Side chains at the interface of a minibinder and a restriction-modification specificity protein

The starting design is a 77-residue minibinder whose three helices lie against a mostly helical face of its target, a bacterial type I restriction modification DNA specificity domain-containing protein. All structures and effects on binding described here come from computation, not from laboratory measurement.

Target sequence: MPFEIPQNWSWCYLEDIATDDLGKTLDKVKNRGEYYPYLRSVNVRWGEISLDDLKEMRFEDKEINQYSIKKGDLLICEGGEAGRCAVWNNKENVLFQNAIHRVRFYNNINPYFYMYVLWLYNDLQILEEHSKGVTIKHLTKSSLNMIPLPLPPLREQKKIVDAFESICGNIHIIIDEL

Starting binder sequence: KLTKEEIKEKLFKVFEEVFKDFDPDGDDEEGSKFFKEVTEILVKYLLEYKKGDKKAIDKIIAVLLVFIMAIDAEKKS

In silico complex, binder last:
Amino acid sequence: MPFEIPQNWSWCYLEDIATDDLGKTLDKVKNRGEYYPYLRSVNVRWGEISLDDLKEMRFEDKEINQYSIKKGDLLICEGGEAGRCAVWNNKENVLFQNAIHRVRFYNNINPYFYMYVLWLYNDLQILEEHSKGVTIKHLTKSSLNMIPLPLPPLREQKKIVDAFESICGNIHIIIDEL
Amino acid sequence: KLTKEEIKEKLFKVFEEVFKDFDPDGDDEEGSKFFKEVTEILVKYLLEYKKGDKKAIDKIIAVLLVFIMAIDAEKKS
Repeated sequence: MPFEIPQNWSWCYLEDIATDDLGKTLDKVKNRGEYYPYLRSVNVRWGEISLDDLKEMRFEDKEINQYSIKKGDLLICEGGEAGRCAVWNNKENVLFQNAIHRVRFYNNINPYFYMYVLWLYNDLQILEEHSKGVTIKHLTKSSLNMIPLPLPPLREQKKIVDAFESICGNIHIIIDEL
Repeated sequence: KLTKEEIKEKLFKVFEEVFKDFDPDGDDEEGSKFFKEVTEILVKYLLEYKKGDKKAIDKIIAVLLVFIMAIDAEKKS
């Protein structure tokens, strides 16, 4: 376990607290429907989603709900820099490619708490240990579900996120003064 | 330009604002030592960032998250 946790916390796996679905496979020959913008792994940065260079592929009307990212979803790169993640906080839905895990938490689980946990795990090289491949690393659905995650009470998840973001905001001010 | 001591003082003010029980000079010697140690680590990484090591940001994020979770854990024990 990466660290010691209180007795009223537990260790869990992602499948205990969320669903995990991959996006649509790009196939220029077989894909049908209308063109829509979609997210690729390069659009997902640590704590931020870049919309500057969206590509489009075909989605059929019946696929839109299946491949929609909604506010509160955690997006985790399956490949590239595997494990890199950010929370989608926009009101508008967006579609996504199969290089991204869409992690949708059950009600009231805090997606920002788990974004920061995965960011920490990346620095501790835990995500790399669970990634497959030597040259190109992949964090598959099964590998992602082998990573033990801390599960605080819901109120504590919010307290930790609020404290973290408050301190980070002040540290950014200090950095600007360096 | 901030000196090492100015950075440390600013960090103490941030911790005081966020944590209600923060008292670096208080009676809780283990708690006071813990805050001081974390502050020194953060000062180290902030100075590394100033020198051009942009990866120091990742270390700051990691230290803060562990620190905050440890404080939350102590309140529950």

The binder's first and second helices meet a hydrophobic strip of the target formed by I167, I171, I174, I175 and L178. Its third helix runs across target Y116, L120, I160 and F164. At the edges, binder K10, K59 and K76 form salt bridges with target E177, D123 and E156, respectively. Each variant is compared with the working design, the best one so far. Replacements always name binder residues.

What does L11V do in the first helix?

Prediction: The calculation disfavors it. Binder L11 rests against target I171 and I174, whereas the shorter valine only grazes I174. Binder L64 also loses I171, and K59 loses D123. Leucine's reach probably helps cover the hydrophobic strip, and it stays.

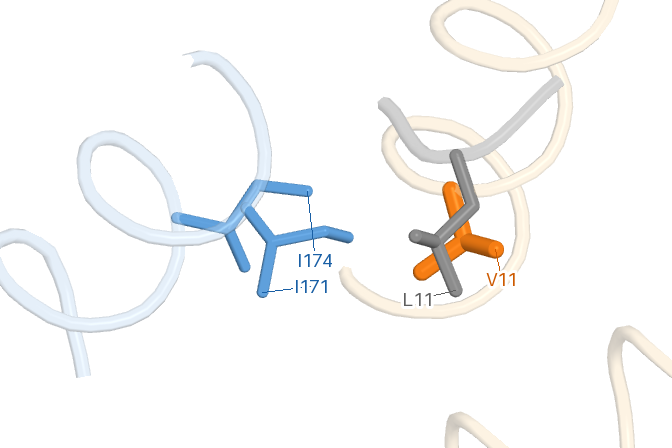
L11V beside target I171 and I174, with the old side chain gray, the new one orange and the target's residues blue. Throughout, dashed lines are the polar contacts of just the one model drawn; the text follows the consensus of the predictions, so the two can differ.

How does the charge reversal K59E fare in the third helix?

Prediction: The calculation has no real preference. The salt bridge to target D123 gives way to two negative charges close together, while binder L65 gains contact with target V117. The bridge may be worth little, as is common where water screens charges. K59 is retained.

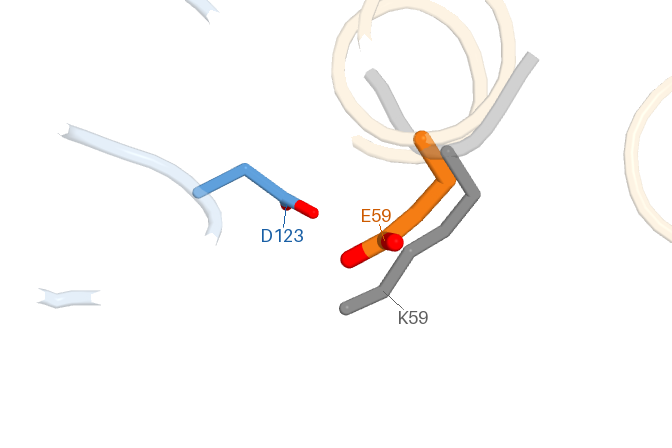
K59E beside target D123.

What about A62R, a turn farther along?

Prediction: This variant is disfavored. Alanine touches target D123; arginine forms a salt bridge with it and also reaches L120, but binder K59 loses its own bridge to D123. One ion pair seems merely to displace another, perhaps at the cost of crowding a charge against hydrophobic surface. The working design is unchanged.

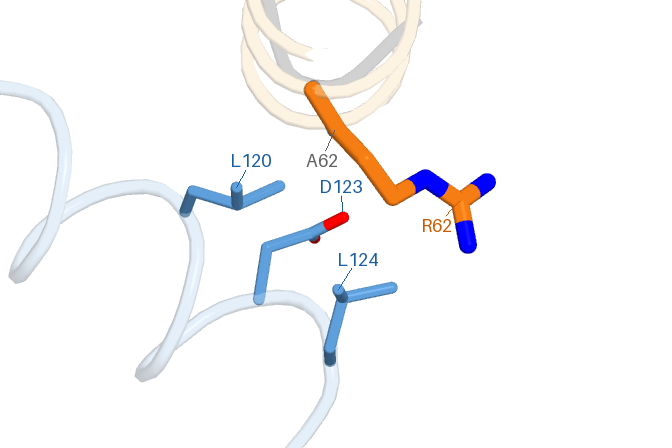
A62R with target L120, D123 and L124.

What follows from L65F, in the same helix?

Prediction: The calculation strongly favors it. Leucine contacts target Y116, L120 and F164. Phenylalanine keeps these and extends to F113, V117 and I160. The ring likely fills an aromatic and aliphatic hollow that leucine only partly occupies. L65F enters the working design.

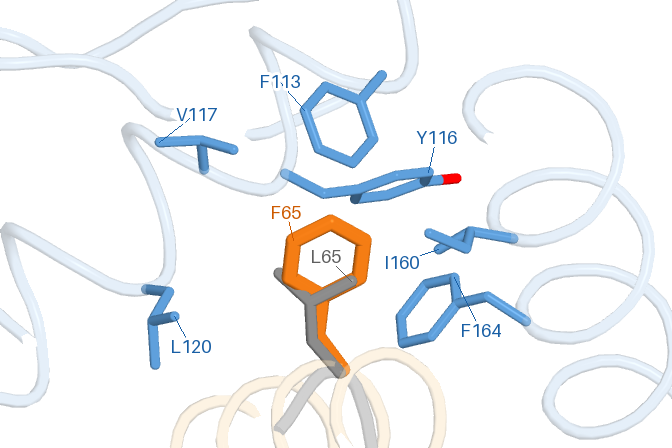
L65F among target F113, Y116, V117, L120, I160 and F164.

How does V18I/D21E/D58L/D72Y compare?

Prediction: It is neither favored nor disfavored. Binder Y72 removes a negative charge near target E156 and lies on K159, I160 and A163. Binder L58 packs against target W46 and W119, with a backbone hydrogen bond to W119, which aspartate also hydrogen-bonded. However, binder I18 keeps target I167 but loses A163, binder F19 and I68 each give up some packing, and the K59 bridge breaks. Position 21 has no lasting target contact either way. Gains and losses may cancel, and none of these replacements is kept.

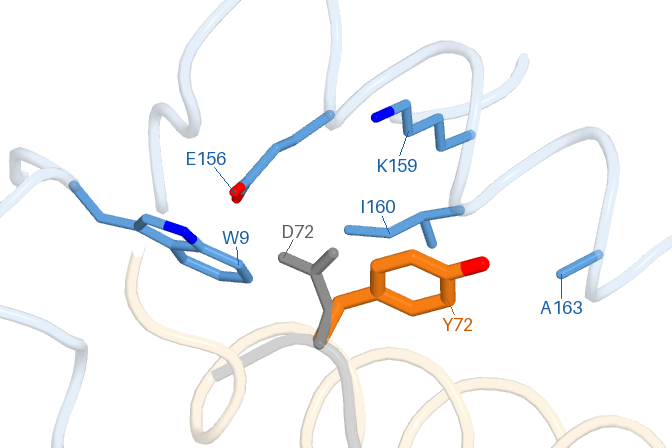
D72Y with target W9, E156, K159, I160 and A163.

What is the effect of L64M in the third helix?

Prediction: Methionine is disfavored here. It touches target F164, I167 and I171 just as leucine does, although binder F15 loses I167. The contacts explain little; branched leucine may simply fit more snugly. L64 remains.

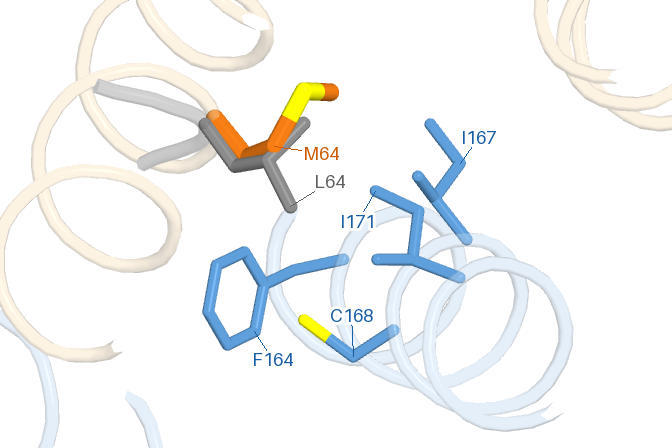
L64M with target F164, I167, C168 and I171.

What happens with L11Y/L46I/K59I/A73G?

Prediction: The calculation strongly disfavors the set, which is dropped. No reliable pose emerges, so the new contacts are unknown. The original binder residues meet target I171 and I174 (L11), I175 (L46), D123 (K59) and P6 (A73). Tyrosine could be too bulky at position 11, but no single replacement can be blamed.

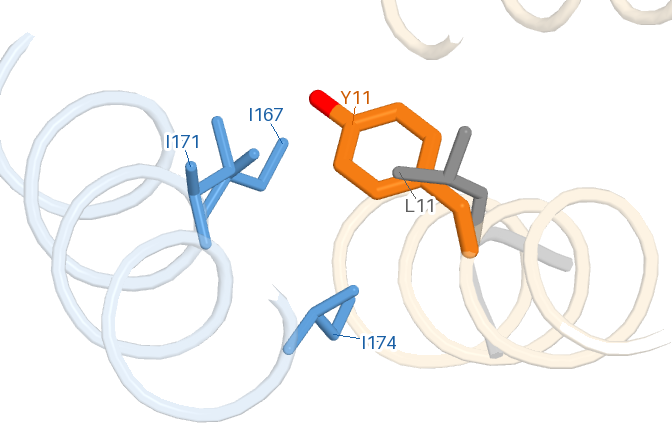
L11Y with target I167, I171 and I174.

And with K1G/A62M/A73V/K76R?

Prediction: This combination is favored. Binder M62 spreads over target W119 and L120 while keeping alanine's contact with D123. Binder V73 moves from target P6 to K159 and I160. R76 gives up lysine's bridge to target E156, and position 1 stays marginal. Elsewhere, binder E74 gains a bridge to target R155 and binder I57 reaches I175, while binder D58 and I61 lose W119 and F65 loses I160. Added nonpolar packing plausibly helps, though the credit cannot be divided. All four replacements join the working design.

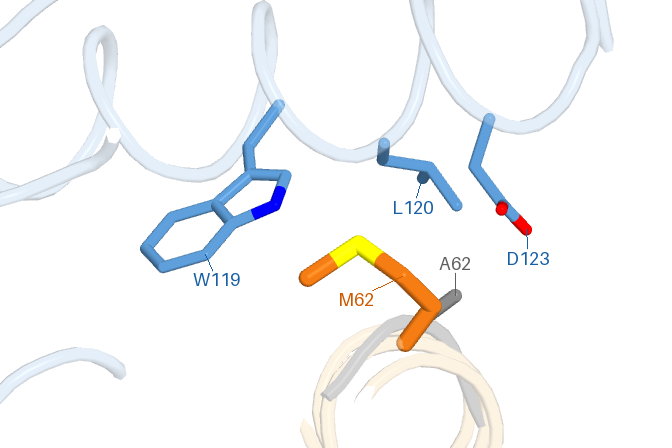
A62M with target W119, L120 and D123.

What does V14I change in the first helix?

Prediction: The calculation rates it about level with the working design. Valine contacts target I167 and N170, and isoleucine adds I171 and I174. Binder L11 already covers both, which may be why the extra contact brings no clear gain. V14 stays.

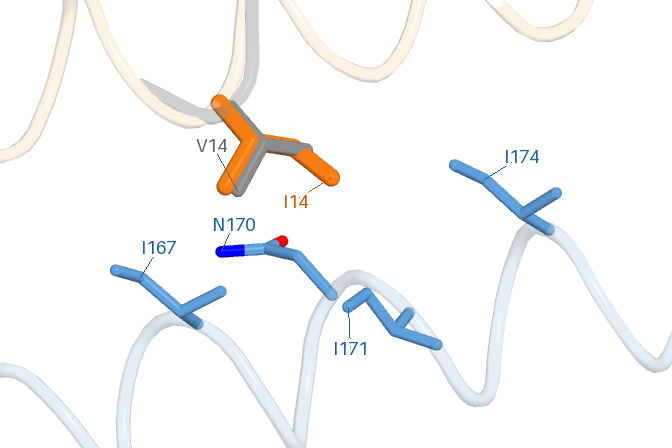
V14I with target I167, N170, I171 and I174.

How does I7R/K50Y/V66Y/M69F fare?

Prediction: It is heavily disfavored, and the calculation finds no dependable placement for the binder. In the working design, I7 and K50 rest on target L178, V66 on L120, and M69 on W9 and F113. Charge on the hydrophobic strip or crowding by the new rings might be responsible, but these cannot be separated. The set is discarded.

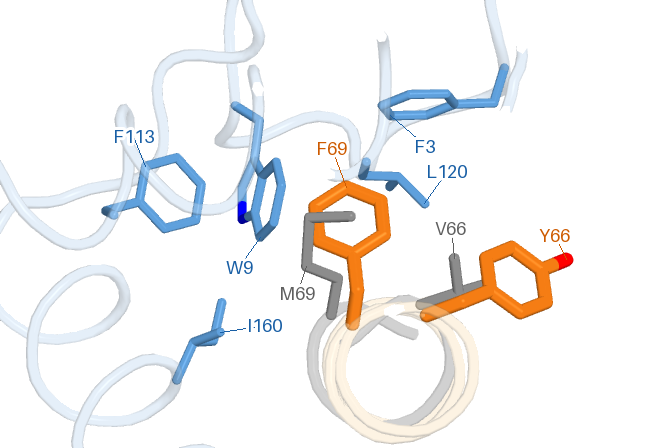
M69F and V66Y with target F3, W9, F113, L120 and I160.

What comes of K10I/L42M/Y49V/M62W?

Prediction: The calculation disfavors it by a wide margin. Binder I10 keeps target I174 but cannot form lysine's bridge to E177. V49 touches target L178 in place of tyrosine's I175, and M42 makes firmer contact with I171. W62 has the same partners as methionine, while binder L11 loses target I171 and binder I68 loses I167. A bulky tryptophan might disturb the wider fit, though the other replacements could also matter. None is carried forward.

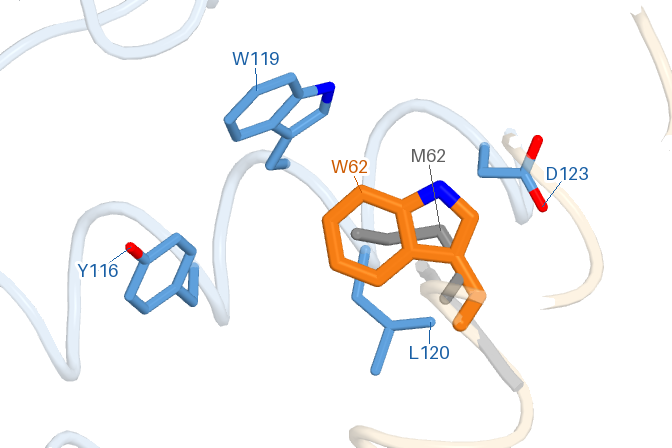
M62W with target Y116, W119, L120 and D123.

What does F22L do in a binder loop?

Prediction: The calculation is essentially indifferent. Neither side chain makes lasting contact with the target, consistent with a position outside the interface. F22 is retained.

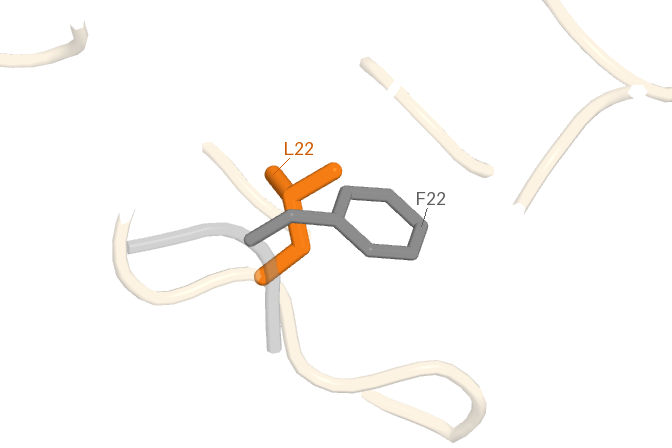
F22L, with no target residue close enough to be drawn.

How does M62Y compare?

Prediction: Tyrosine is strongly disfavored. It keeps target L120 and reaches L124, but loses methionine's contacts with W119 and D123. Binder I57 also loses target I175, M69 loses F113, and E74 loses a bridge to K159. Taken with the arginine and tryptophan variants, this suggests that the site suits a flexible, uncharged side chain of moderate bulk. M62 stays.

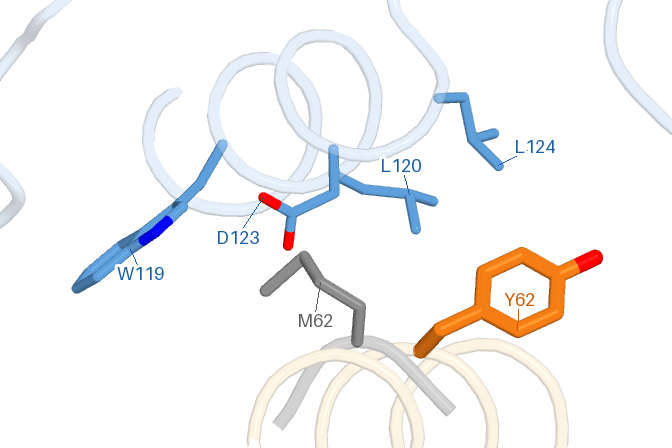
M62Y with target W119, L120, D123 and L124.

What is the effect of E74I, in the binder's tail?

Prediction: The calculation disfavors it. Glutamate bridges target R155 and K159, while isoleucine finds no stable partner. Binder V73 also slips from target K159 and I160 toward P6, and binder D72 comes near the like charge of E156. The glutamate probably anchors the tail to this basic patch, and it is kept.

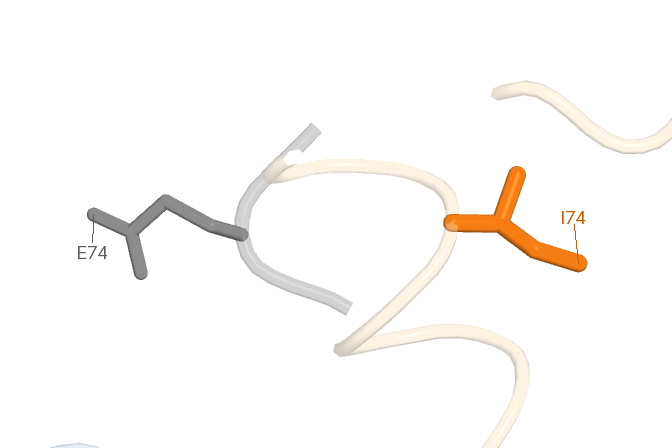
E74I, with the old binder laid onto the new pose and no target residue close enough to be drawn.

What happens with V14I/V18T/K55A/E74I?

Prediction: The variant is disfavored. Binder I14 adds target I174, T18 keeps I167 but loses A163, and position 55 stays clear of the target. I74 again forfeits the salt bridges, and the tail shifts as before. Since V14I alone is about neutral and E74I alone is disfavored, the lost glutamate is the likeliest cause. The set is not adopted.

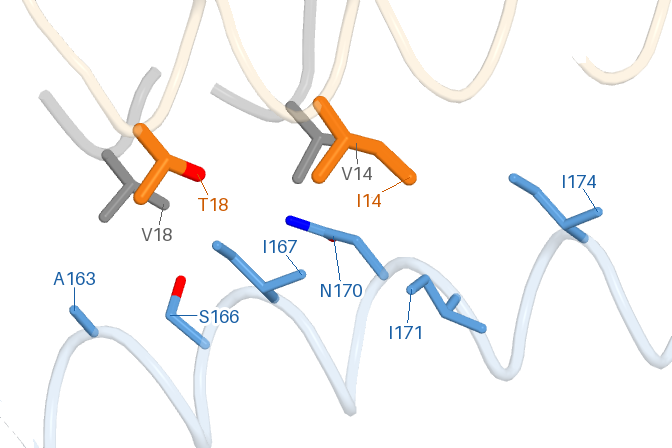
V14I and V18T with target A163, S166, I167, N170, I171 and I174.

The best design overall is K1G/A62M/L65F/A73V/K76R. The calculation strongly favors it over the start and places its interface with confidence.

Final binder sequence: GLTKEEIKEKLFKVFEEVFKDFDPDGDDEEGSKFFKEVTEILVKYLLEYKKGDKKAIDKIIMVLFVFIMAIDVEKRS

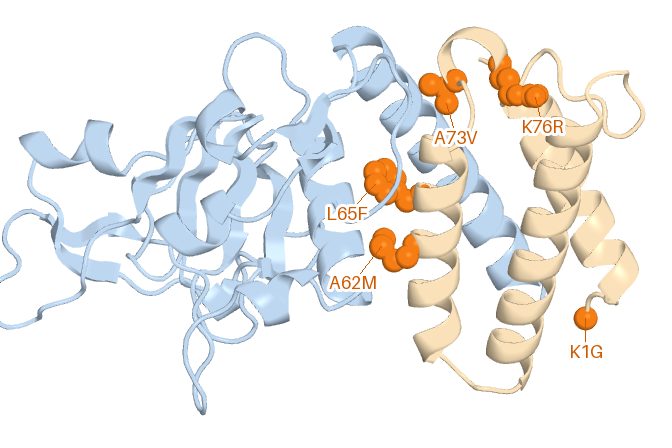
The final complex, with the target pale blue, the binder pale orange and the side chains that differ from the start as orange spheres.

Against this target, the predictions favor a well-fitted hydrophobic core. The clearest gain is phenylalanine at binder position 65, among target F113, Y116, V117, L120 and F164. They favor leucine at binder positions 11 and 64, along the strip from target F164 to I174. Methionine at 62, over target W119 and L120, and valine at 73, by K159 and I160, belong to the preferred design, although they arrived as part of a group. At binder position 74, the predictions favor an acidic side chain facing target R155 and K159, whereas the charge at 59 seems to matter little. They weigh against shortening L11, exchanging L64 for methionine, putting arginine or tyrosine (and possibly tryptophan) at 62, and making position 74 hydrophobic.